Scientist: Which surface of the target does the binder cover?

Colleague: A helical face of an Arc family DNA-binding protein from Stenotrophomonas, where greasy side chains lie among many acidic ones. The structures and changes in binding we discuss are all predictions, not measurements.

Scientist: The target sequence is: MTADAPHFKIRLPRTLKAKLDQASRLSGLSITAEIVYRLEDSFASIETKMLEHRFDELDTVNREIDDLQAFIDKGDADKQAIENARTQLQSLQRWHELLIDQVSHLTMEVSKQQEQSPPKRASRK

The starting nanobody, numbered sequentially along its chain, is: DVQLQASGGGSVQAGGSLRLSCVASQNISSFSMLGWYRQVPGSQRERVALIFDDVTFAAGSVEGRFTISRDNAKNSIYLQMNNLKPEDSAVYYCRAVDDLSYWGQGTQVTVSS

Predicted complex (target, then binder):
Amino acid sequence: MTADAPHFKIRLPRTLKAKLDQASRLSGLSITAEIVYRLEDSFASIETKMLEHRFDELDTVNREIDDLQAFIDKGDADKQAIENARTQLQSLQRWHELLIDQVSHLTMEVSKQQEQSPPKRASRK
Amino acid sequence: DVQLQASGGGSVQAGGSLRLSCVASQNISSFSMLGWYRQVPGSQRERVALIFDDVTFAAGSVEGRFTISRDNAKNSIYLQMNNLKPEDSAVYYCRAVDDLSYWGQGTQVTVSS
Repeated sequence: MTADAPHFKIRLPRTLKAKLDQASRLSGLSITAEIVYRLEDSFASIETKMLEHRFDELDTVNREIDDLQAFIDKGDADKQAIENARTQLQSLQRWHELLIDQVSHLTMEVSKQQEQSPPKRASRK
Repeated sequence: DVQLQASGGGSVQAGGSLRLSCVASQNISSFSMLGWYRQVPGSQRERVALIFDDVTFAAGSVEGRFTISRDNAKNSIYLQMNNLKPEDSAVYYCRAVDDLSYWGQGTQVTVSS
């Protein structure tokens, strides 16, 4: 796909353009490279935050699964309470599978971004 | 049933280092997620670091100080803890996840000021 690097024009606020000019001078990168780098870094940050939330959700779901399994295994409750717990457990196990799929996808995206990042930004030190 | 055995805890002065180990009873390459969690009395377990599909993640409170790793040949998961602080004192638990979650028995880390 030889047209996979699209070209377009945008107008930038004057102060933002000045910040990019200064960053370009300090880093030695072209203005285009500075813009691309910062946009990619912004999206990596978003995906990293999404991943942290998914890990939090996984921790919660796993705790709830463990609690329900222990409740069922103890077996003290009446028949209806046990059946309600089994139904809830099935729903949580389905959510667990979906979360694992989402985490796998996000992990691949984060890994790609880490591989594409410059090893060291000259202007940041 | 998967068994995890954690070790390597102990007492250390602030600024010191410890390396935790966790040995699994089966091949750890079969798990989608491997990790270390910690707990102080009266609180829930908190995620410290994990490996998912060969990518590592660390909680912000330990980023740059703690490193998780694994050795598939030894069925082992490690947590290298550097520049330890008193607030890092806790029981540390290793964890492995596939369809179910498995926990180690914990190892105590105590950091004195």

How do they meet?

Colleague: The binder's M33 in CDR1, and L50 and F57 in CDR2, rest against target F55. Binder F52 covers target I100, V103, S104 and T107. Framework residues Y37 and R47 and CDR3's R95 engage target D59. Every edit is to the binder, and the start is our first running best.

Scientist: What happens with S32→G, F52→L and F57→M?

Colleague: The modelled interface deteriorates. S32 only grazes target I100, but both phenylalanines cover hydrophobic surface. The variant has no reliable pose, so its contacts are unknown and no single edit can be blamed.

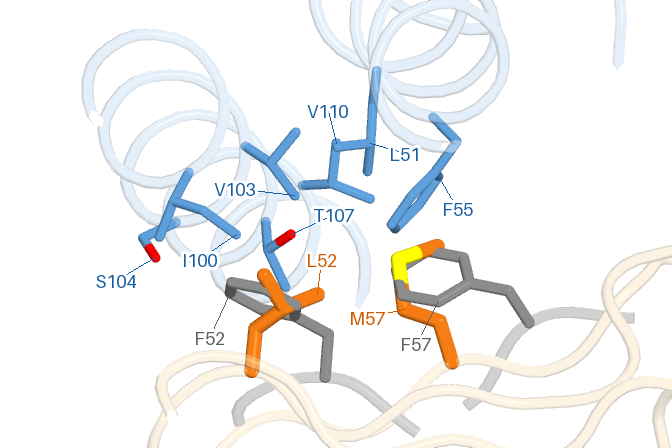
F52→L and F57→M near target F55, I100 and V103, with old side chains gray, new ones orange and target residues blue. In every panel, a dashed line is a polar contact in that particular model; only those that persist from model to model count as bonds in the text.

Scientist: And F52→Y with F57→Y?

Colleague: The modelled interaction gets weaker, and the binder's placement becomes uncertain. Both rings remain but gain hydroxyls, which may be costly to bury against target L51, F55 or V103.

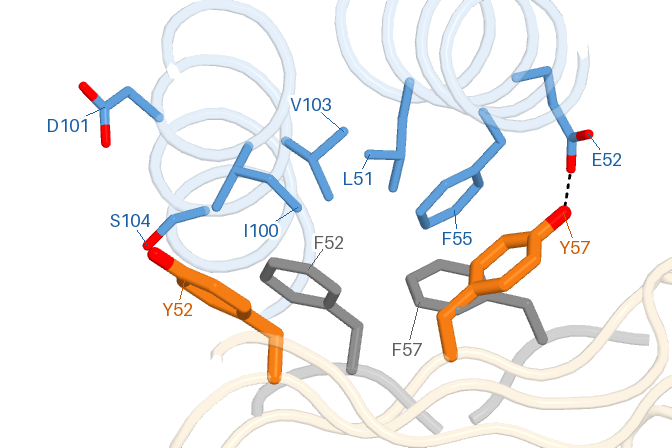
F52→Y and F57→Y near target L51, F55 and V103.

Scientist: What about S32→I, L50→Y and F57→M?

Colleague: This weakens the modelled interaction, with no dependable pose. Two residues touching target F55 change together, one growing and one losing its ring, which could spoil the fit there.

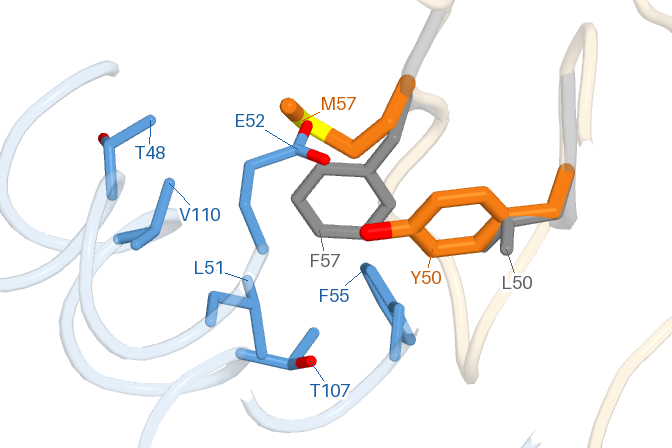
F57→M and L50→Y, overlaid on the earlier pose, near target L51 and F55.

Scientist: L50→Q and F57→L?

Colleague: The modelled interface deteriorates here too. The same pair becomes a polar amide and a smaller aliphatic group. Poorer cover for target F55 is plausible, though there is no trustworthy pose to inspect.

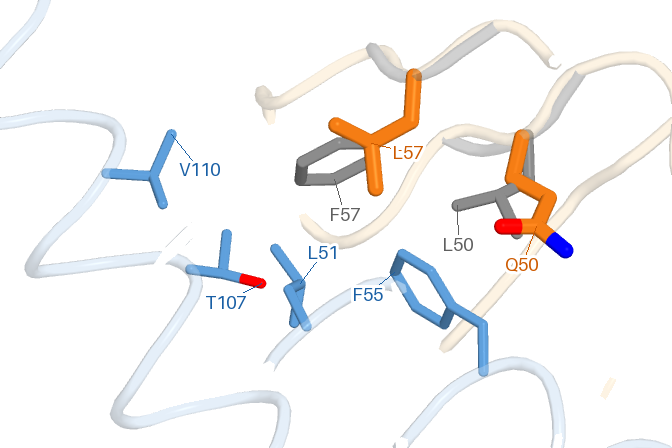
F57→L and L50→Q, overlaid on the earlier pose, near target L51 and F55.

Scientist: How does M33→I fare with D54→G and L100→R?

Colleague: The modelled interface holds about level, so the start stays. Position 33 trades packing on target F55 for glancing contact with L58 and I100. Position 54 in CDR2 has no steady partner either way, and the new CDR3 arginine just brushes target Q69.

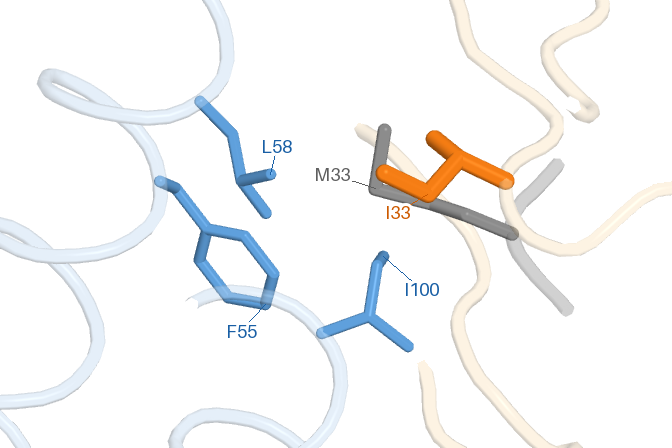
M33→I near target F55, L58 and I100.

Scientist: Suppose M33→I comes with A58→Y.

Colleague: Then the modelled interaction weakens, without a settled pose. Since I33 was tolerated in the previous combination, suspicion falls on the tyrosine. The CDR2 alanine it replaces lightly touches target E52, perhaps leaving little room for a ring.

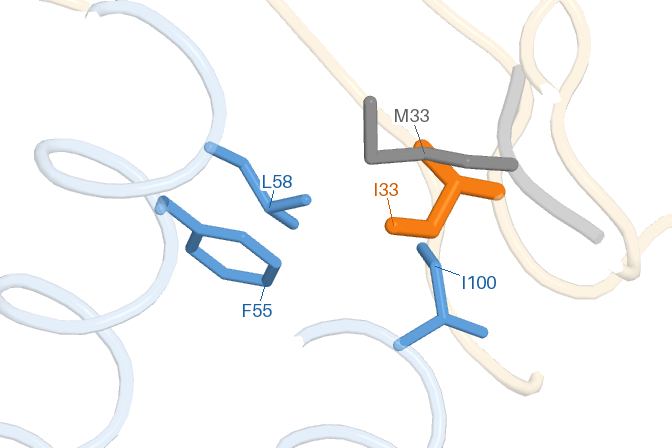
M33→I near target F55, L58 and I100.

Scientist: What does F57→L do alone?

Colleague: It makes the modelled interaction weaker. Binder F57 lies against target L51 and F55, and with leucine no convincing pose emerges. Hydrophobicity alone seems insufficient: the ring's size and flat shape probably matter.

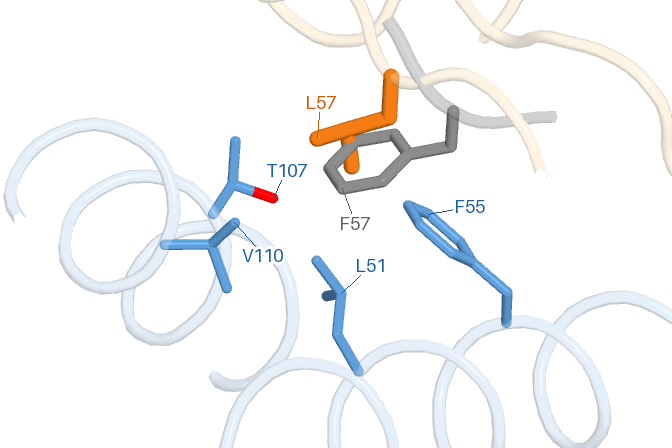
F57→L near target L51 and F55.

Scientist: And V55→I with R95→F?

Colleague: The modelled interface deteriorates, leaving the pose unresolved. Binder V55 in CDR2 sits against target T107, while R95 forms a salt bridge with target D59. Phenylalanine cannot pair with that acid, although the bulkier isoleucine might also contribute.

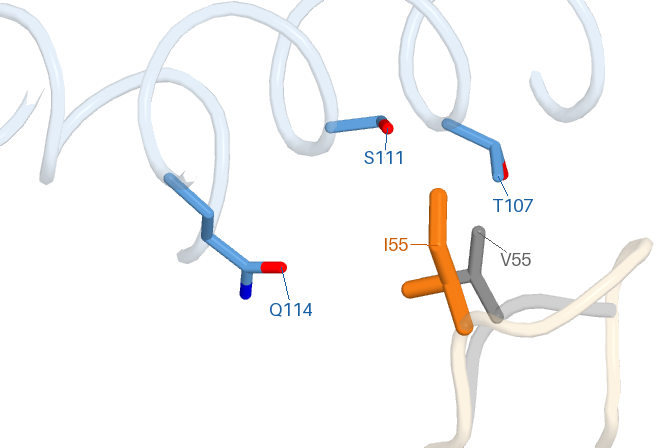
V55→I near target T107 and S111.

Scientist: What comes of L50→N and F52→W?

Colleague: A weaker modelled interaction, with no clear placement. Asparagine offers target F55 less nonpolar surface than leucine, and tryptophan may crowd target I100 and V103.

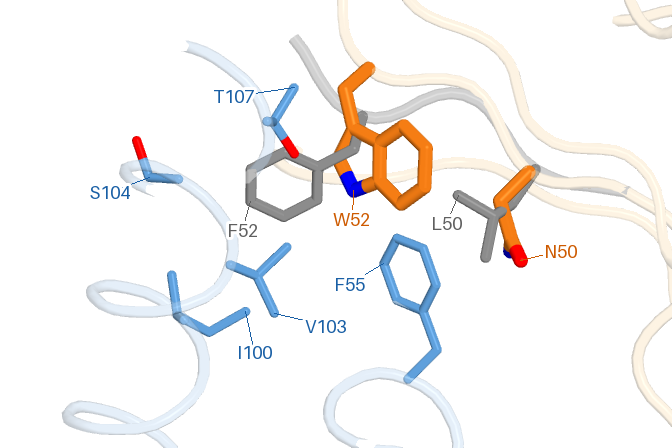
F52→W and L50→N, overlaid on the earlier pose, near target F55, I100 and V103.

Scientist: And L50→N with D53→S?

Colleague: Again the modelled interface deteriorates and the pose is uncertain. Binder D53 in CDR2 hardly reaches target S104, so shortening residue 50 beside target F55 is the likelier cause, though it isn't isolated.

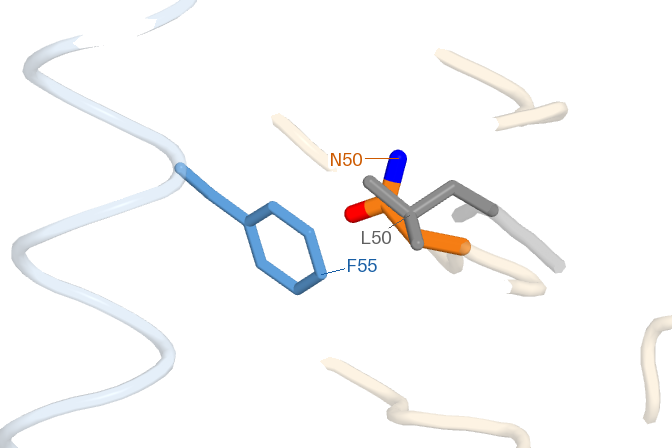
L50→N beside target F55.

Scientist: What about S32→R and M33→E?

Colleague: The modelled interface improves, and this becomes the running best. E33 gives up methionine's packing on target F55 but hydrogen-bonds to target N62, despite lying near the like-charged D59. R32 only skims target I100 and S104. The hydrogen bond may help, but the edits share the credit.

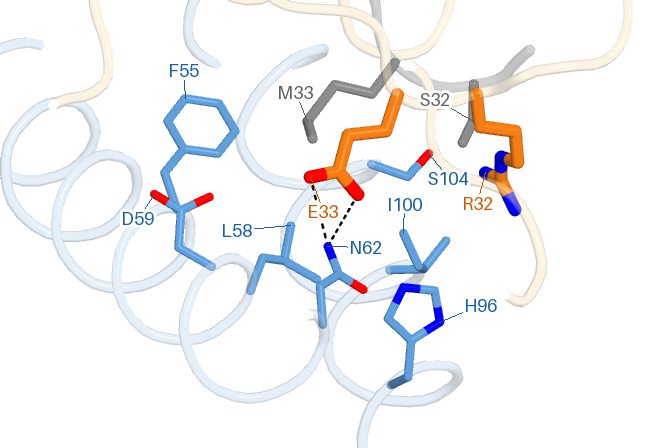
M33→E and S32→R near target F55, D59, N62 and I100.

Scientist: From there, R95→G and D99→G?

Colleague: The modelled interaction gets much weaker, with no reliable pose. Binder R95 can no longer pair with target D59, and D99's slight contact with target I65 is removed. Two glycines may also leave CDR3 too flexible.

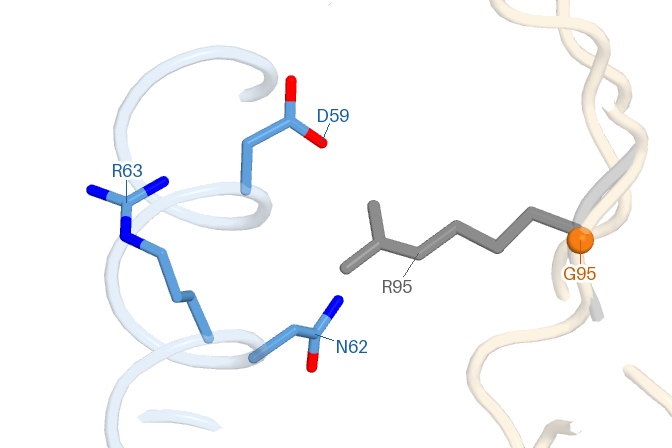
R95→G, overlaid on the earlier pose, near target D59 and N62.

Scientist: L50→W, F52→H and L100→Y?

Colleague: The modelled interface deteriorates sharply. The original residues rest on target F55, the I100–V103 patch and Q69, respectively. Extra bulk at 50 or polarity at 52 could interfere, but no pose is firm enough to tell.

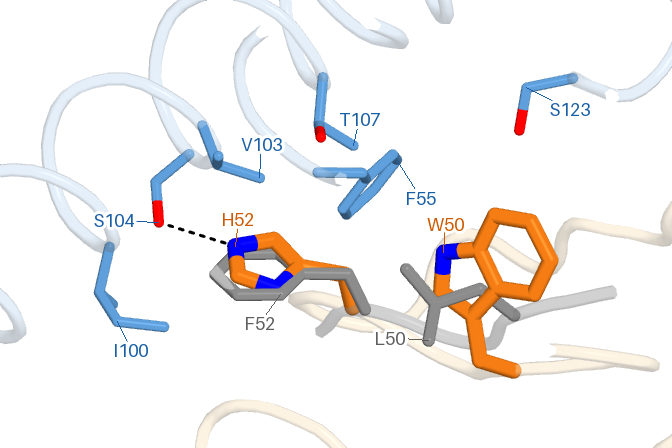
F52→H and L50→W near target F55, I100 and V103.

Scientist: What does F52→L do alone?

Colleague: It strengthens the modelled interaction and is carried forward. Leucine keeps target I100 and V103, exchanging S104 for L58 as the pose shifts. Binder R32 gains a salt bridge with target D101, and E33 hydrogen-bonds to target H96 while escaping D59. In return, binder Y37 loses target D59 and binder D53 approaches the like-charged D101.

The smaller side chain seems to let the binder reseat. Its earlier appearance came with other edits and without R32 and E33, so context evidently matters.

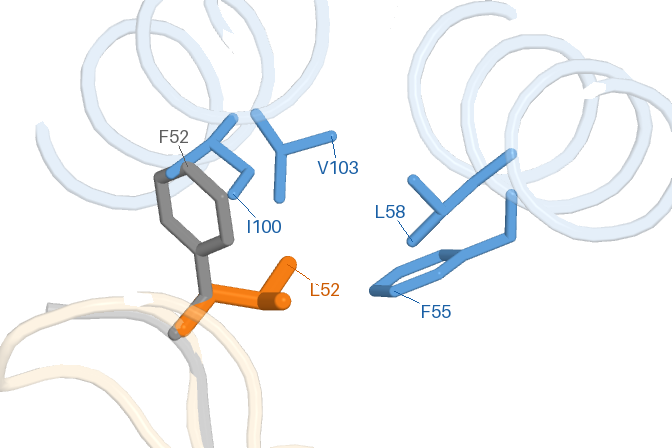
F52→L, with the old binder overlaid on the new pose, near target F55, L58, I100 and V103.

Scientist: And L100→R by itself?

Colleague: The modelled interaction is essentially unchanged, so the running best stays. Arginine retains the packing on target Q69 and adds a salt bridge to target D73, while binder R95 loses a hydrogen bond to target N62's backbone. These may offset each other, and exposed salt bridges often contribute little.

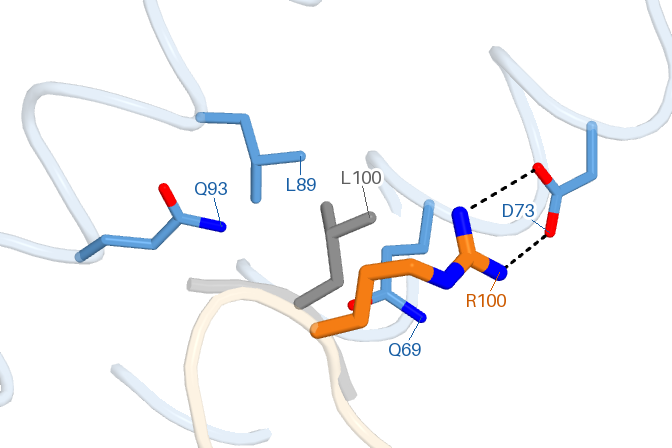
L100→R near target Q69 and D73.

Scientist: What if L50→K and V97→Y accompany L100→R?

Colleague: The modelled interface improves, giving a new running best. Lysine's long hydrocarbon stem still lies on target F55, while its amine pairs with D59. In CDR3, Y97 adds target I65 to the H96 contact valine made, and R100 again reaches target D73. Binder Y37 regains target D59, though R95 loses its bridge to target D66. Since L100→R alone changed little, the other edits probably matter more.

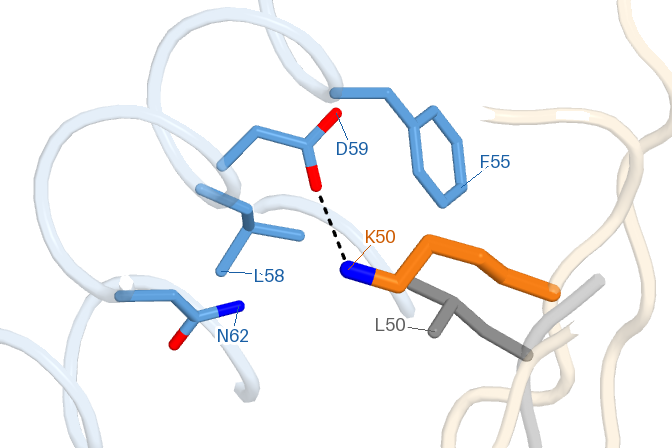
L50→K near target F55 and D59.

Scientist: R95→Q and D99→H?

Colleague: The modelled interaction gets stronger, and both edits are kept. The contacts don't explain why. Q95 only brushes target N62, where arginine made a hydrogen bond, and H99 keeps the same backbone bond to target Q93. Binder K50 even loses its salt bridge. Removing an acid near this acidic surface might help, and R95 is evidently replaceable in this setting.

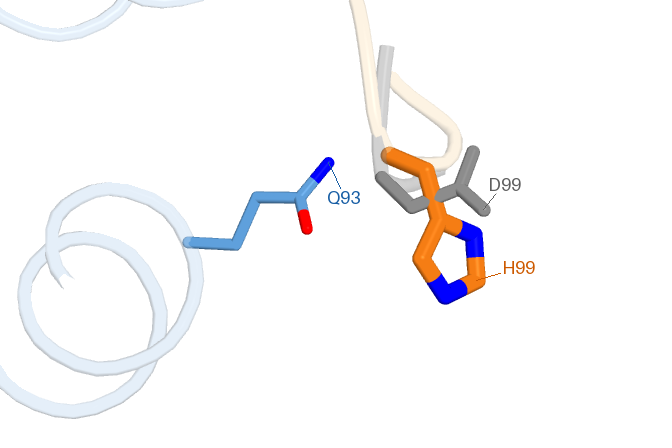
D99→H beside target Q93.

Scientist: What about L52→R and Y97→P?

Colleague: The modelled interface deteriorates greatly, and no credible pose remains. Arginine would bring charge into leucine's site among target F55, L58 and V103. Proline removes the ring against target I65 and H96 and may distort CDR3. Either could be responsible.

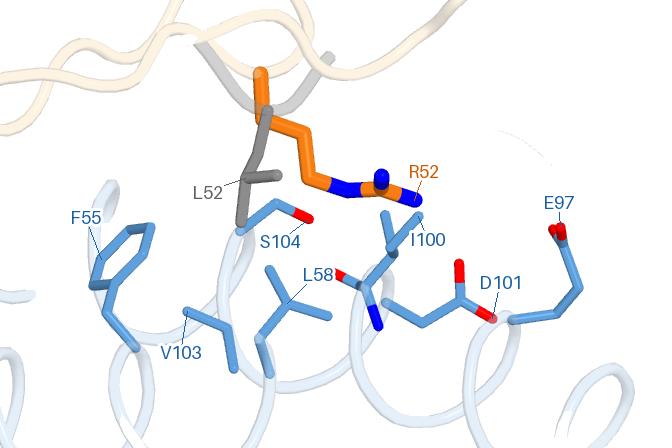
L52→R, overlaid on the earlier pose, near target F55, L58 and V103.

Scientist: And K50→S?

Colleague: The modelled interaction becomes far weaker. Serine makes no lasting contact, whereas lysine packed on target F55. Binder Y37 also loses packing on target D59, and R47 its hydrogen bonds to the backbone of target E52 and F55. With lysine's salt bridge already gone, its length seems to be what supports this region.

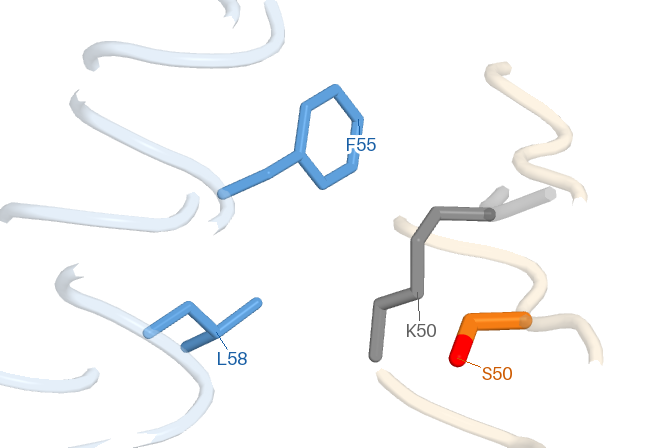
K50→S near target F55 and L58.

Scientist: Which design is best overall?

Colleague: The one carrying S32→R, M33→E, L50→K, F52→L, R95→Q, V97→Y, D99→H and L100→R. Its modelled interface is confidently placed and much improved over the start.

Its sequence is: DVQLQASGGGSVQAGGSLRLSCVASQNISSFRELGWYRQVPGSQRERVAKILDDVTFAAGSVEGRFTISRDNAKNSIYLQMNNLKPEDSAVYYCQAYDHRSYWGQGTQVTVSS

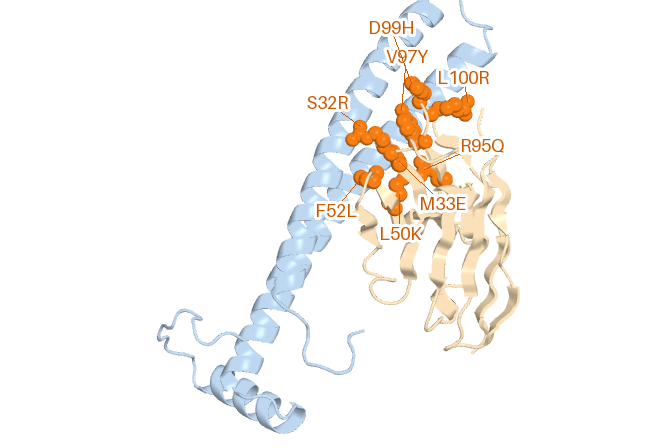
The final complex, with the target pale blue, the binder pale orange and side chains differing from the start as orange spheres.

Scientist: So what does this target want from a binder?

Colleague: The predictions favor close cover of target F55 and its hydrophobic neighbors. That means phenylalanine at binder position 57, a side chain with nonpolar reach at 50, such as lysine, and compact leucine at 52 in the later designs. Binder V55 covers target T107, and Y97 covers I65 and H96.

Around that core, they favor polar partners: binder R32 for target E97 and D101, E33 for N62 and H96, and framework Y37 and R47 for D59. An added salt bridge alone need not help.

Avoid shrinking binder residues 50 or 57. Be wary of rings at 50, bulkier or polar residues at 52, and glycine or proline in CDR3, though those warnings rest on combined edits.